User: The target is the RlpA-like protein double-psi beta-barrel domain-containing protein from Elaphomyces granulatus.

Target sequence: MLFGKTLVALATVFGLSAAAAHNNGRGTIYFQAGVTGSCGKTEPDSAVIAAISNTFMKGQANSQYCGRKIKVTNVGSNSGAKGKGKTLIVPVEDTCPICGENDIYFSLGAWNKLTDNSAPATIIIDWDFV

Starting nanobody, numbered sequentially: EVQLQASGGGFVQPGGSLRLSCAASGATFRRAAMGWFRQAPGKEREFVSAITSGDETIHYYADSVKGRFTISRDNSKNTVYLQMNSLRAEDTATYYCAWSRYWSADGAKGYWGQGTQVTVSS

Predicted complex (target, then binder):
């Protein structure tokens, strides 16, 4: 038996990422339209921000989730939006009071990045807090 | 409260044109986006076109109408227009104007006008 040397055994590990904590959500677009969000900011429509459900926000102004970043993956669309496979890191800056737990409303700026400037539609999203 | 008055529907031959109008009262374009959905009998409502407000104007079109329909606005009249060219039989539907901050493929959560009928038949 010889000690082989010199194998740099950097196994190429495909890191199997764990599945995202929040899966199969609906992503849709909303417009800021000069309205102050639940986190206290008034943003232009071009801002890159997200609104998440009351499962997290609890109807609170300045929720603990305000300013938290989420990593969102566009998983695809049954309604014609583009951008499948795109990811975006975006801050939570508002509440979506009508969303289910995994659903997100995206500002125009965020929507355009996730959907390659698609018209209003619905995308399927997976996402995590980061 | 926002009220929307849609008009301009009618009967046209294939290849013809119509222009729809949607006048808003009680709101400004800076408070939402405006646009159009349509619904044919026995079919689900579908997005047609929208125009945004705010820092820049962006025009959205469903793939089925892109290149044939043009959305525009006149802020002085609080009115949005949909110019529909090269009309086809499959464009036959009731067209609904909407004013909303929230938009998806099959609806908007906001204010809606009365429908205006567009019929394209030879």
């Amino acid at each position: 038996m010889l000690f082989g040397k010199t194998l740099v055994a950097l196994a190429t590990v495909f890191g199997l990422s764990a599945a995202a904590a929040h899966n199969n959500g609906r992503g849709t677009i909303y417009f800021q339209a000069g309205v102050t969000g639940s986190c206290g900011k008034t943003e232009p429509d071009s801002a890159v921000i997200a609104a998440i459900s009351n499962t997290f926000m609890k109807g609170q102004a300045n929720s603990q989730y305000c300013g938290r970043k989420i990593k969102v993956t566009n998983v695809g669309s049954n309604s014609g939006a583009k951008g499948k496979g795109k990811t975006l890191i975006v801050p939570v800056e508002d509440t979506c009071p009508i969303c289910g737990e995994n659903d997100i409303y995206f500002s125009l700026g965020a929507w355009n990045k996730l959907t390659d400037n698609s018209a209003p539609a619905t995308i399927i999203i997976d996402w995590d807090f980061v | 409260e926002v009220q929307l008055q849609a008009s301009g529907g009618g009967f046209v031959q294939p290849g013809g044109s119509l222009r729809l109008s949607c006048a808003a009262s009680g709101a400004t374009f800076r408070r939402a986006a405006m646009g159009w959905f349509r619904q044919a009998p026995g079919k689900e409502r579908e997005f047609v076109s929208a125009i945004t407000s705010g820092d820049e104007t962006i025009h959205y079109y469903a793939d089925s109408v892109k290149g044939r329909f043009t959305i525009s606005r006149d802020n002085s009249k609080n009115t949005v227009y949909l110019q529909m060219n090269s009309l086809r039989a499959e464009d036959t539907a009731t067209y609904y104007c909407a004013w909303s901050r929230y938009w998806s493929a099959d609806g908007a959560k906001g204010y809606w006008g009365q429908g205006t009928q567009v019929t394209v038949s030879s």

Advisor: All structures and outcomes here are computed, with each effect inferred by comparing predicted interfaces, not measured.

User: What does lysine 109 to tryptophan do in the binder's CDR3?

Advisor: It is predicted to diminish binding sharply. Lys109 rests against target Ile98, whereas the variant has no reliable docked structure. A bulky ring may not fit there.

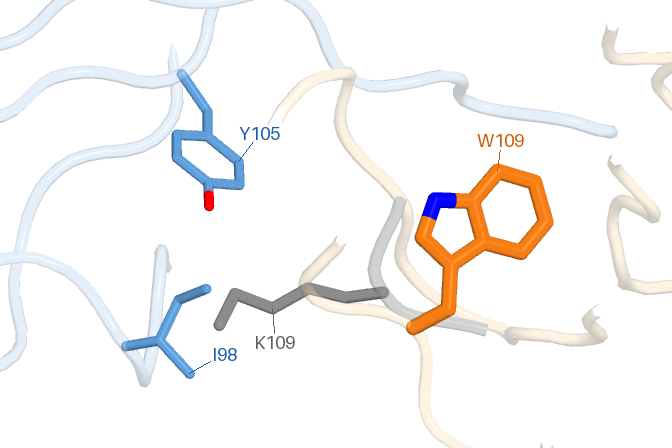
Lysine 109 to tryptophan near target Ile98 and Tyr105, with the old side chain gray, the new one orange and target residues blue. Each close-up shows one of several predicted models, with close polar atoms joined by dashes; the text follows the consensus of the predictions, so the two can differ.

User: What about tyrosine 102 to tryptophan with lysine 109 to glutamate, both in CDR3?

Advisor: The calculation favors this pair, which becomes the current lead. Trp102 keeps tyrosine's contacts with target Tyr30 and Tyr105 and adds Cys96, Pro97 and Ile98, while Glu109 still meets target Ile98. The larger ring plausibly covers more nonpolar surface, though either mutation could contribute.

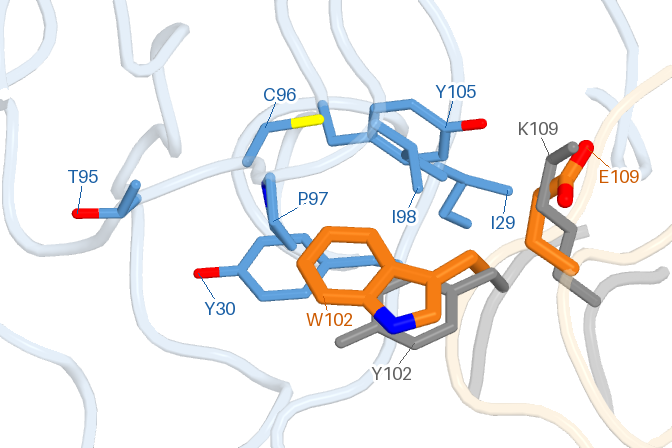
Tyrosine 102 to tryptophan and lysine 109 to glutamate, with target Tyr30, Ile98 and Tyr105.

User: And arginine 31 to isoleucine in CDR1, with tryptophan 102 to tyrosine?

Advisor: Together they are predicted to be damaging. Binder residue 31 only grazes the target loop around Val35 either way, but Tyr102 gives up target Cys96, Pro97 and Ile98. That lost coverage is a possible cause.

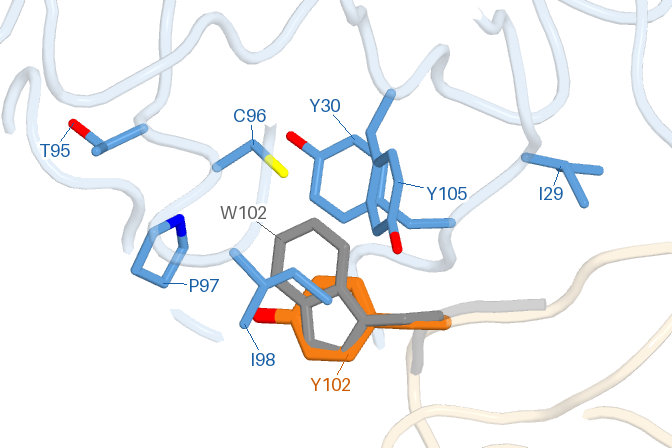
Tryptophan 102 to tyrosine, with target Tyr30, Cys96, Pro97, Ile98 and Tyr105.

User: How does tryptophan 103 to leucine fare in CDR3?

Advisor: It is predicted to be tolerated, with little change, so the current lead stays. Trp103 lies against target Phe31 and forms a backbone hydrogen bond with target Ile29. With leucine the binder repositions, keeping the Phe31 contact and bonding to that residue's backbone instead. Gains and losses elsewhere may balance.

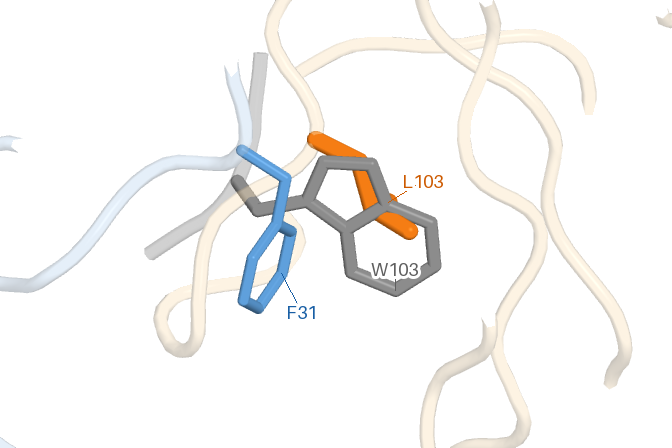
Tryptophan 103 to leucine beside target Phe31, with the old binder laid onto the new pose.

User: What happens with tryptophan 102 to isoleucine?

Advisor: The calculation strongly disfavors it. Of tryptophan's partners, only target Tyr105 remains, and neighboring binder residues lose hydrogen bonds to the backbone of target Ile29 and Phe31. A broad ring here seems to brace the loop.

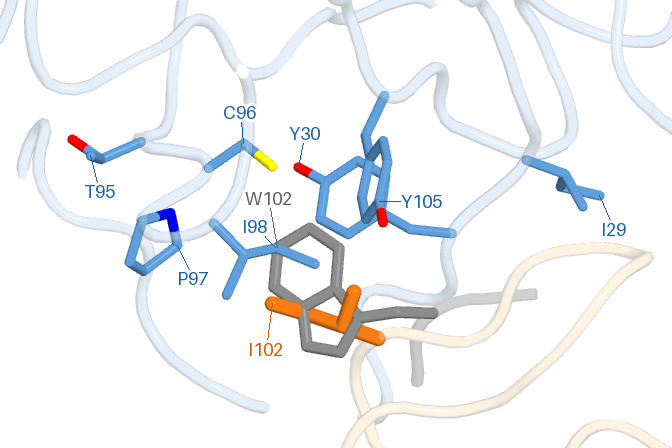
Tryptophan 102 to isoleucine, with target Ile29, Tyr30 and Tyr105.

User: And serine 53 to leucine in CDR2, with arginine 101 to tyrosine in CDR3?

Advisor: This variant is predicted to be very damaging. Binder position 53 has no lasting contact with either side chain. Arg101, however, touches target Tyr30 and Val35 and hydrogen-bonds to the backbone of target Phe31. Tyrosine keeps none of this, making it the likelier cause.

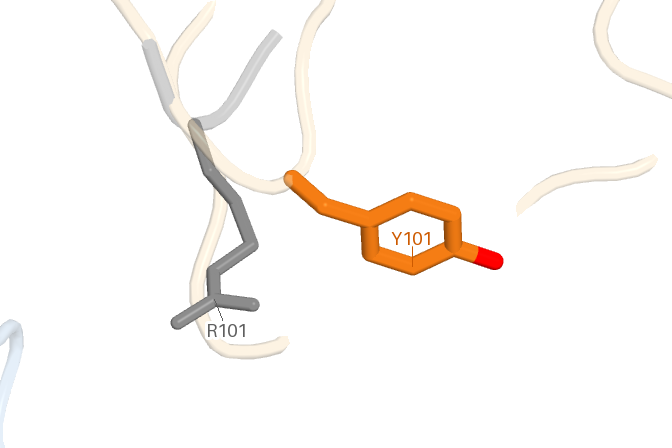
Arginine 101 to tyrosine, with the old binder laid onto the new pose and no target residue close enough to draw.

User: What does glutamate 56 to valine do in CDR2?

Advisor: It is predicted to boost binding and joins the current lead. Glu56 only brushes target Ser46, and valine makes no persistent contact. Elsewhere, binder Trp103 gains target Pro120, while Arg101 loses target Tyr30 and Trp102 loses target Ile98. These contacts do not explain the gain.

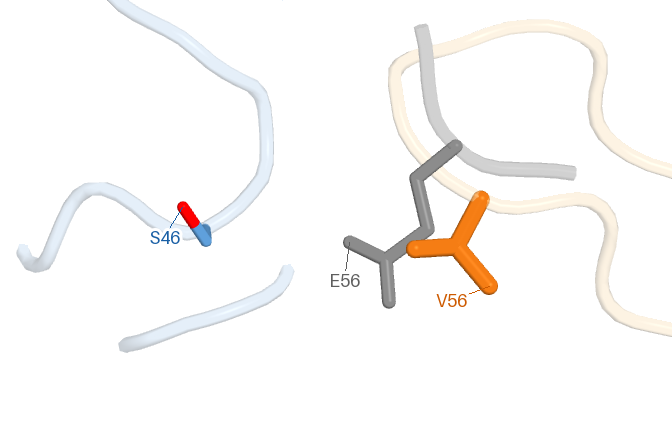
Glutamate 56 to valine near target Ser46.

User: With Val56 in place, what about tryptophan 103 to leucine?

Advisor: Now it is strongly disfavored by the calculation. Trp103 here touches both Phe31 and Pro120 of the target, and the leucine variant finds no convincing placement. The earlier tolerance may have relied on a repositioning that this background does not support.

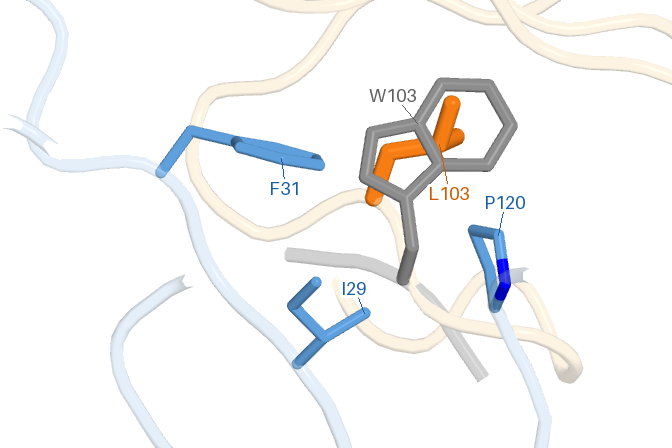
Tryptophan 103 to leucine, laid onto the earlier pose, with target Ile29, Phe31 and Pro120.

User: And tryptophan 103 to phenylalanine?

Advisor: That is predicted to diminish binding greatly. Phenylalanine keeps target Phe31, Pro120 and the Ile29 backbone bond, so its own contacts leave the drop unexplained. Nearby, binder Ala105 loses its hydrogen bond to target Thr122 and Trp102 leaves target Cys96, suggesting that the loop sits differently.

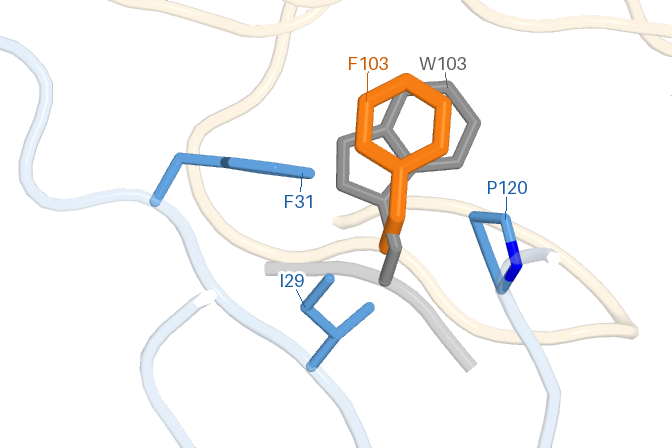
Tryptophan 103 to phenylalanine, with target Ile29, Phe31 and Pro120.

User: How about threonine 52 to serine in CDR2, with tryptophan 102 to tyrosine?

Advisor: The pair is heavily disfavored by the calculation. Ser52 still touches target Phe31, while Tyr102 keeps target Tyr30 and Tyr105 but loses Cys96. Both side chains shrink, so thinner packing at either could be responsible.

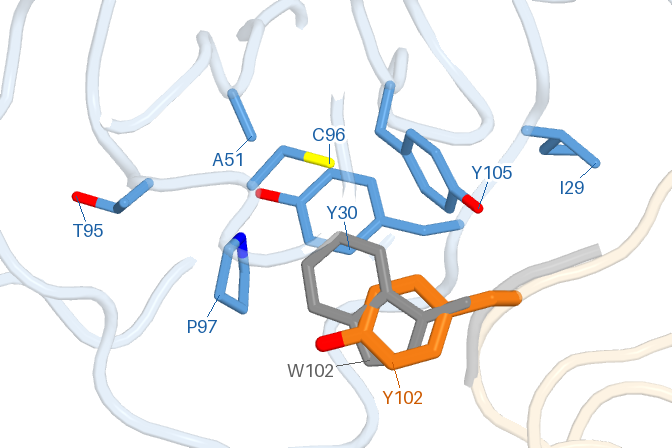
Tryptophan 102 to tyrosine, with target Tyr30, Cys96 and Tyr105.

User: What about alanine 33 to proline in CDR1, with threonine 52 to tryptophan?

Advisor: This is predicted to be advantageous, and both mutations enter the current lead. Both positions stay against target Phe31. Trp52 also reaches target Ala33 and Asp45, hydrogen-bonding to the latter, although Trp102 loses target Cys96. Tryptophan offers a broad face and a hydrogen-bond donor, and proline may stiffen CDR1, but their effects cannot be separated.

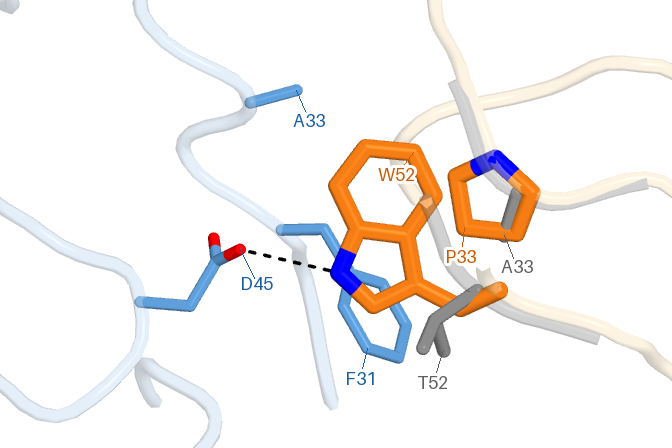
Threonine 52 to tryptophan and alanine 33 to proline, with target Phe31, Ala33 and Asp45.

User: And alanine 105 to methionine in CDR3?

Advisor: The calculation disfavors it by a wide margin. Ala105 nestles against target Ala121 and Thr122, with its backbone hydrogen-bonded to Thr122. Methionine touches target Pro120 and Ala121 instead and loses that bond, and Trp103 loses its bond to target Ile29. The longer side chain probably displaces the loop.

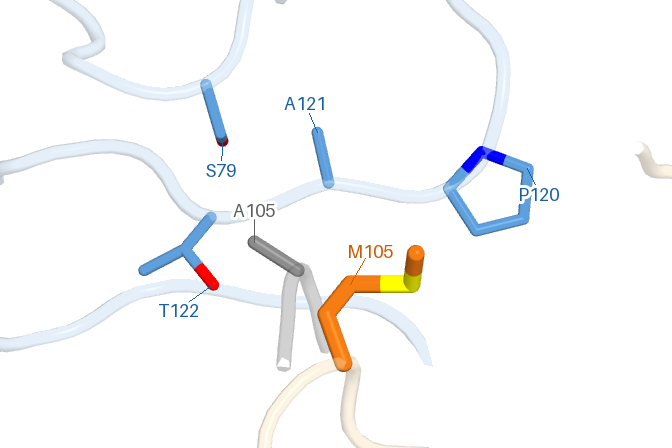
Alanine 105 to methionine, with target Pro120, Ala121 and Thr122.

User: What of serine 104 to leucine with alanine 105 to arginine?

Advisor: They are predicted to diminish binding severely. Binder residue 104 leaves target Thr28, residue 105 leaves target Ala121 and Thr122, and Trp52 loses its bond to target Asp45. This part of CDR3 appears to have little spare room.

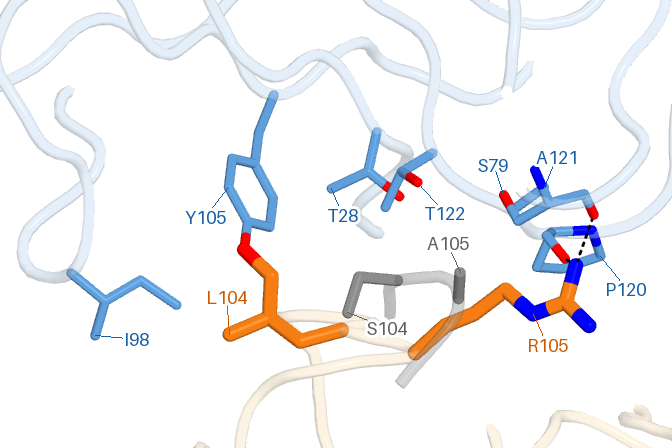
Serine 104 to leucine and alanine 105 to arginine, with target Thr28, Ala121 and Thr122.

User: And proline 33 to arginine with serine 104 to asparagine?

Advisor: The combination is predicted to be highly damaging. Pro33 sits against target Phe31 and Ser104 against target Thr28, but the variant has no dependable bound arrangement. Either larger residue could crowd its site.

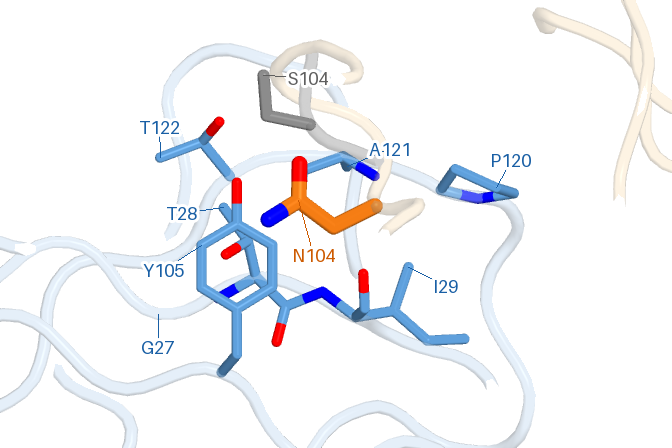
Serine 104 to asparagine, laid onto the earlier pose, with target Thr28 and Thr122.

User: How does arginine 101 to leucine fare?

Advisor: It is strongly disfavored by the calculation. Arg101 lies along target Ala33 and Val35 and hydrogen-bonds to the backbone of target Phe31 and Gln32. The leucine variant cannot be placed with confidence. Leucine, like tyrosine, lacks arginine's long reach and multiple donors, which this loop seems to need.

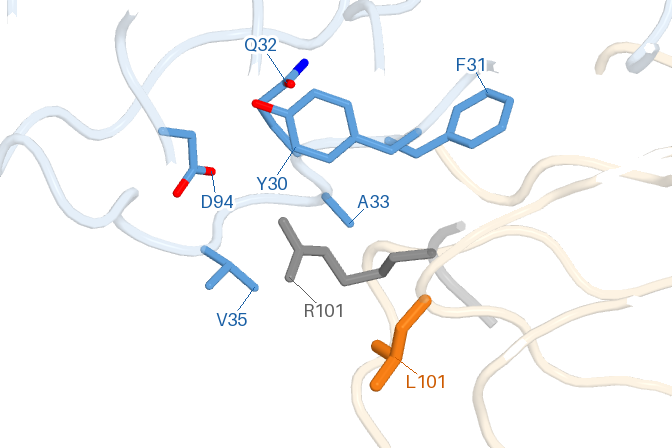
Arginine 101 to leucine, laid onto the earlier pose, with target Phe31, Gln32, Ala33 and Val35.

User: What about proline 33 to tyrosine with alanine 105 to methionine?

Advisor: These are predicted to diminish binding substantially. Tyr33 only skims target Phe31, Met105 loses target Ala121 and Thr122, and Trp103 comes off target Phe31. Methionine is already very damaging alone, so tyrosine's share is unclear.

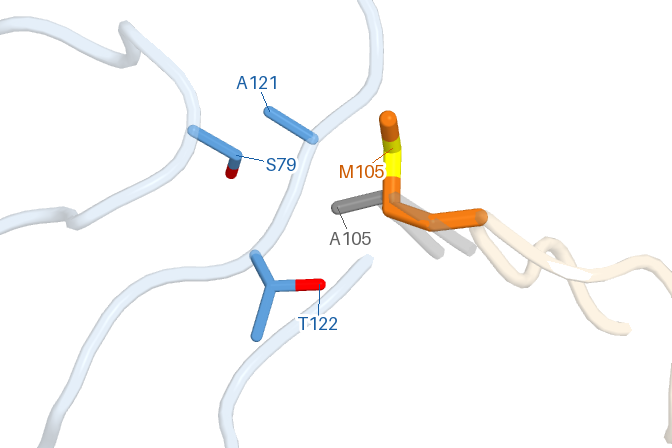
Alanine 105 to methionine, with target Ser79, Ala121 and Thr122.

User: And proline 33 to leucine with serine 104 to threonine?

Advisor: The calculation strongly disfavors the pair. Leu33 keeps target Phe31 and adds Pro120, but Thr104 leaves target Thr28. The binder shifts, and Arg101 loses backbone-directed bonds to target Phe31 and Gln32. Even modest extra bulk may unseat CDR3, though neither mutation is isolated.

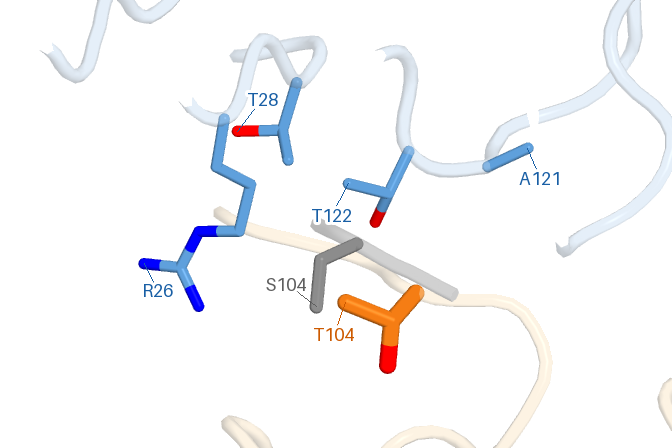
Serine 104 to threonine, with target Thr28, Ala121 and Thr122.

User: Which design comes out best, and what does this target want?

Advisor: The best carries Pro33, Trp52, Val56, Trp102 and Glu109. Its interface is confidently modelled, and it is predicted to bind far better than the start.

Final sequence: EVQLQASGGGFVQPGGSLRLSCAASGATFRRAPMGWFRQAPGKEREFVSAIWSGDVTIHYYADSVKGRFTISRDNSKNTVYLQMNSLRAEDTATYYCAWSRWWSADGAEGYWGQGTQVTVSS

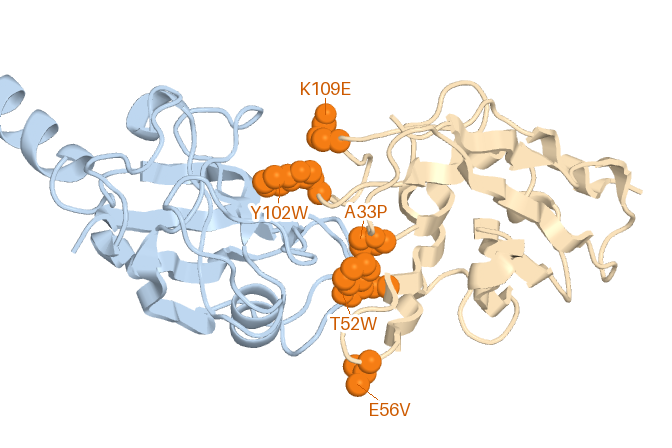
The final complex, with the target pale blue, the binder pale orange and side chains that differ from the start as orange spheres.

The predictions favor surrounding target Phe31 with the binder's compact Pro33 and aromatic Trp52, Tyr60 and Trp103, with Trp52 also bonding to target Asp45. Framework Phe47 and Tyr60 cover target Pro120.

In CDR3, they favor arginine at 101 for bonding to the target backbone, tryptophan at 102 against target Tyr30 and Tyr105, and tryptophan at 103 with its backbone bonded to target Ile29. Small residues suit 104 and 105, beside target Thr28 and Thr122. Binder Asp106 forms a salt bridge with target Arg26, Glu109 meets target Ile98, and valine is preferred to glutamate at 56 for unclear reasons.

The calculations advise against replacing Arg101, shrinking Trp102 or Trp103, enlarging residue 105 or placing tryptophan at 109. Larger residues at 33 and 104 also look unfavorable, though they appear only in paired mutations.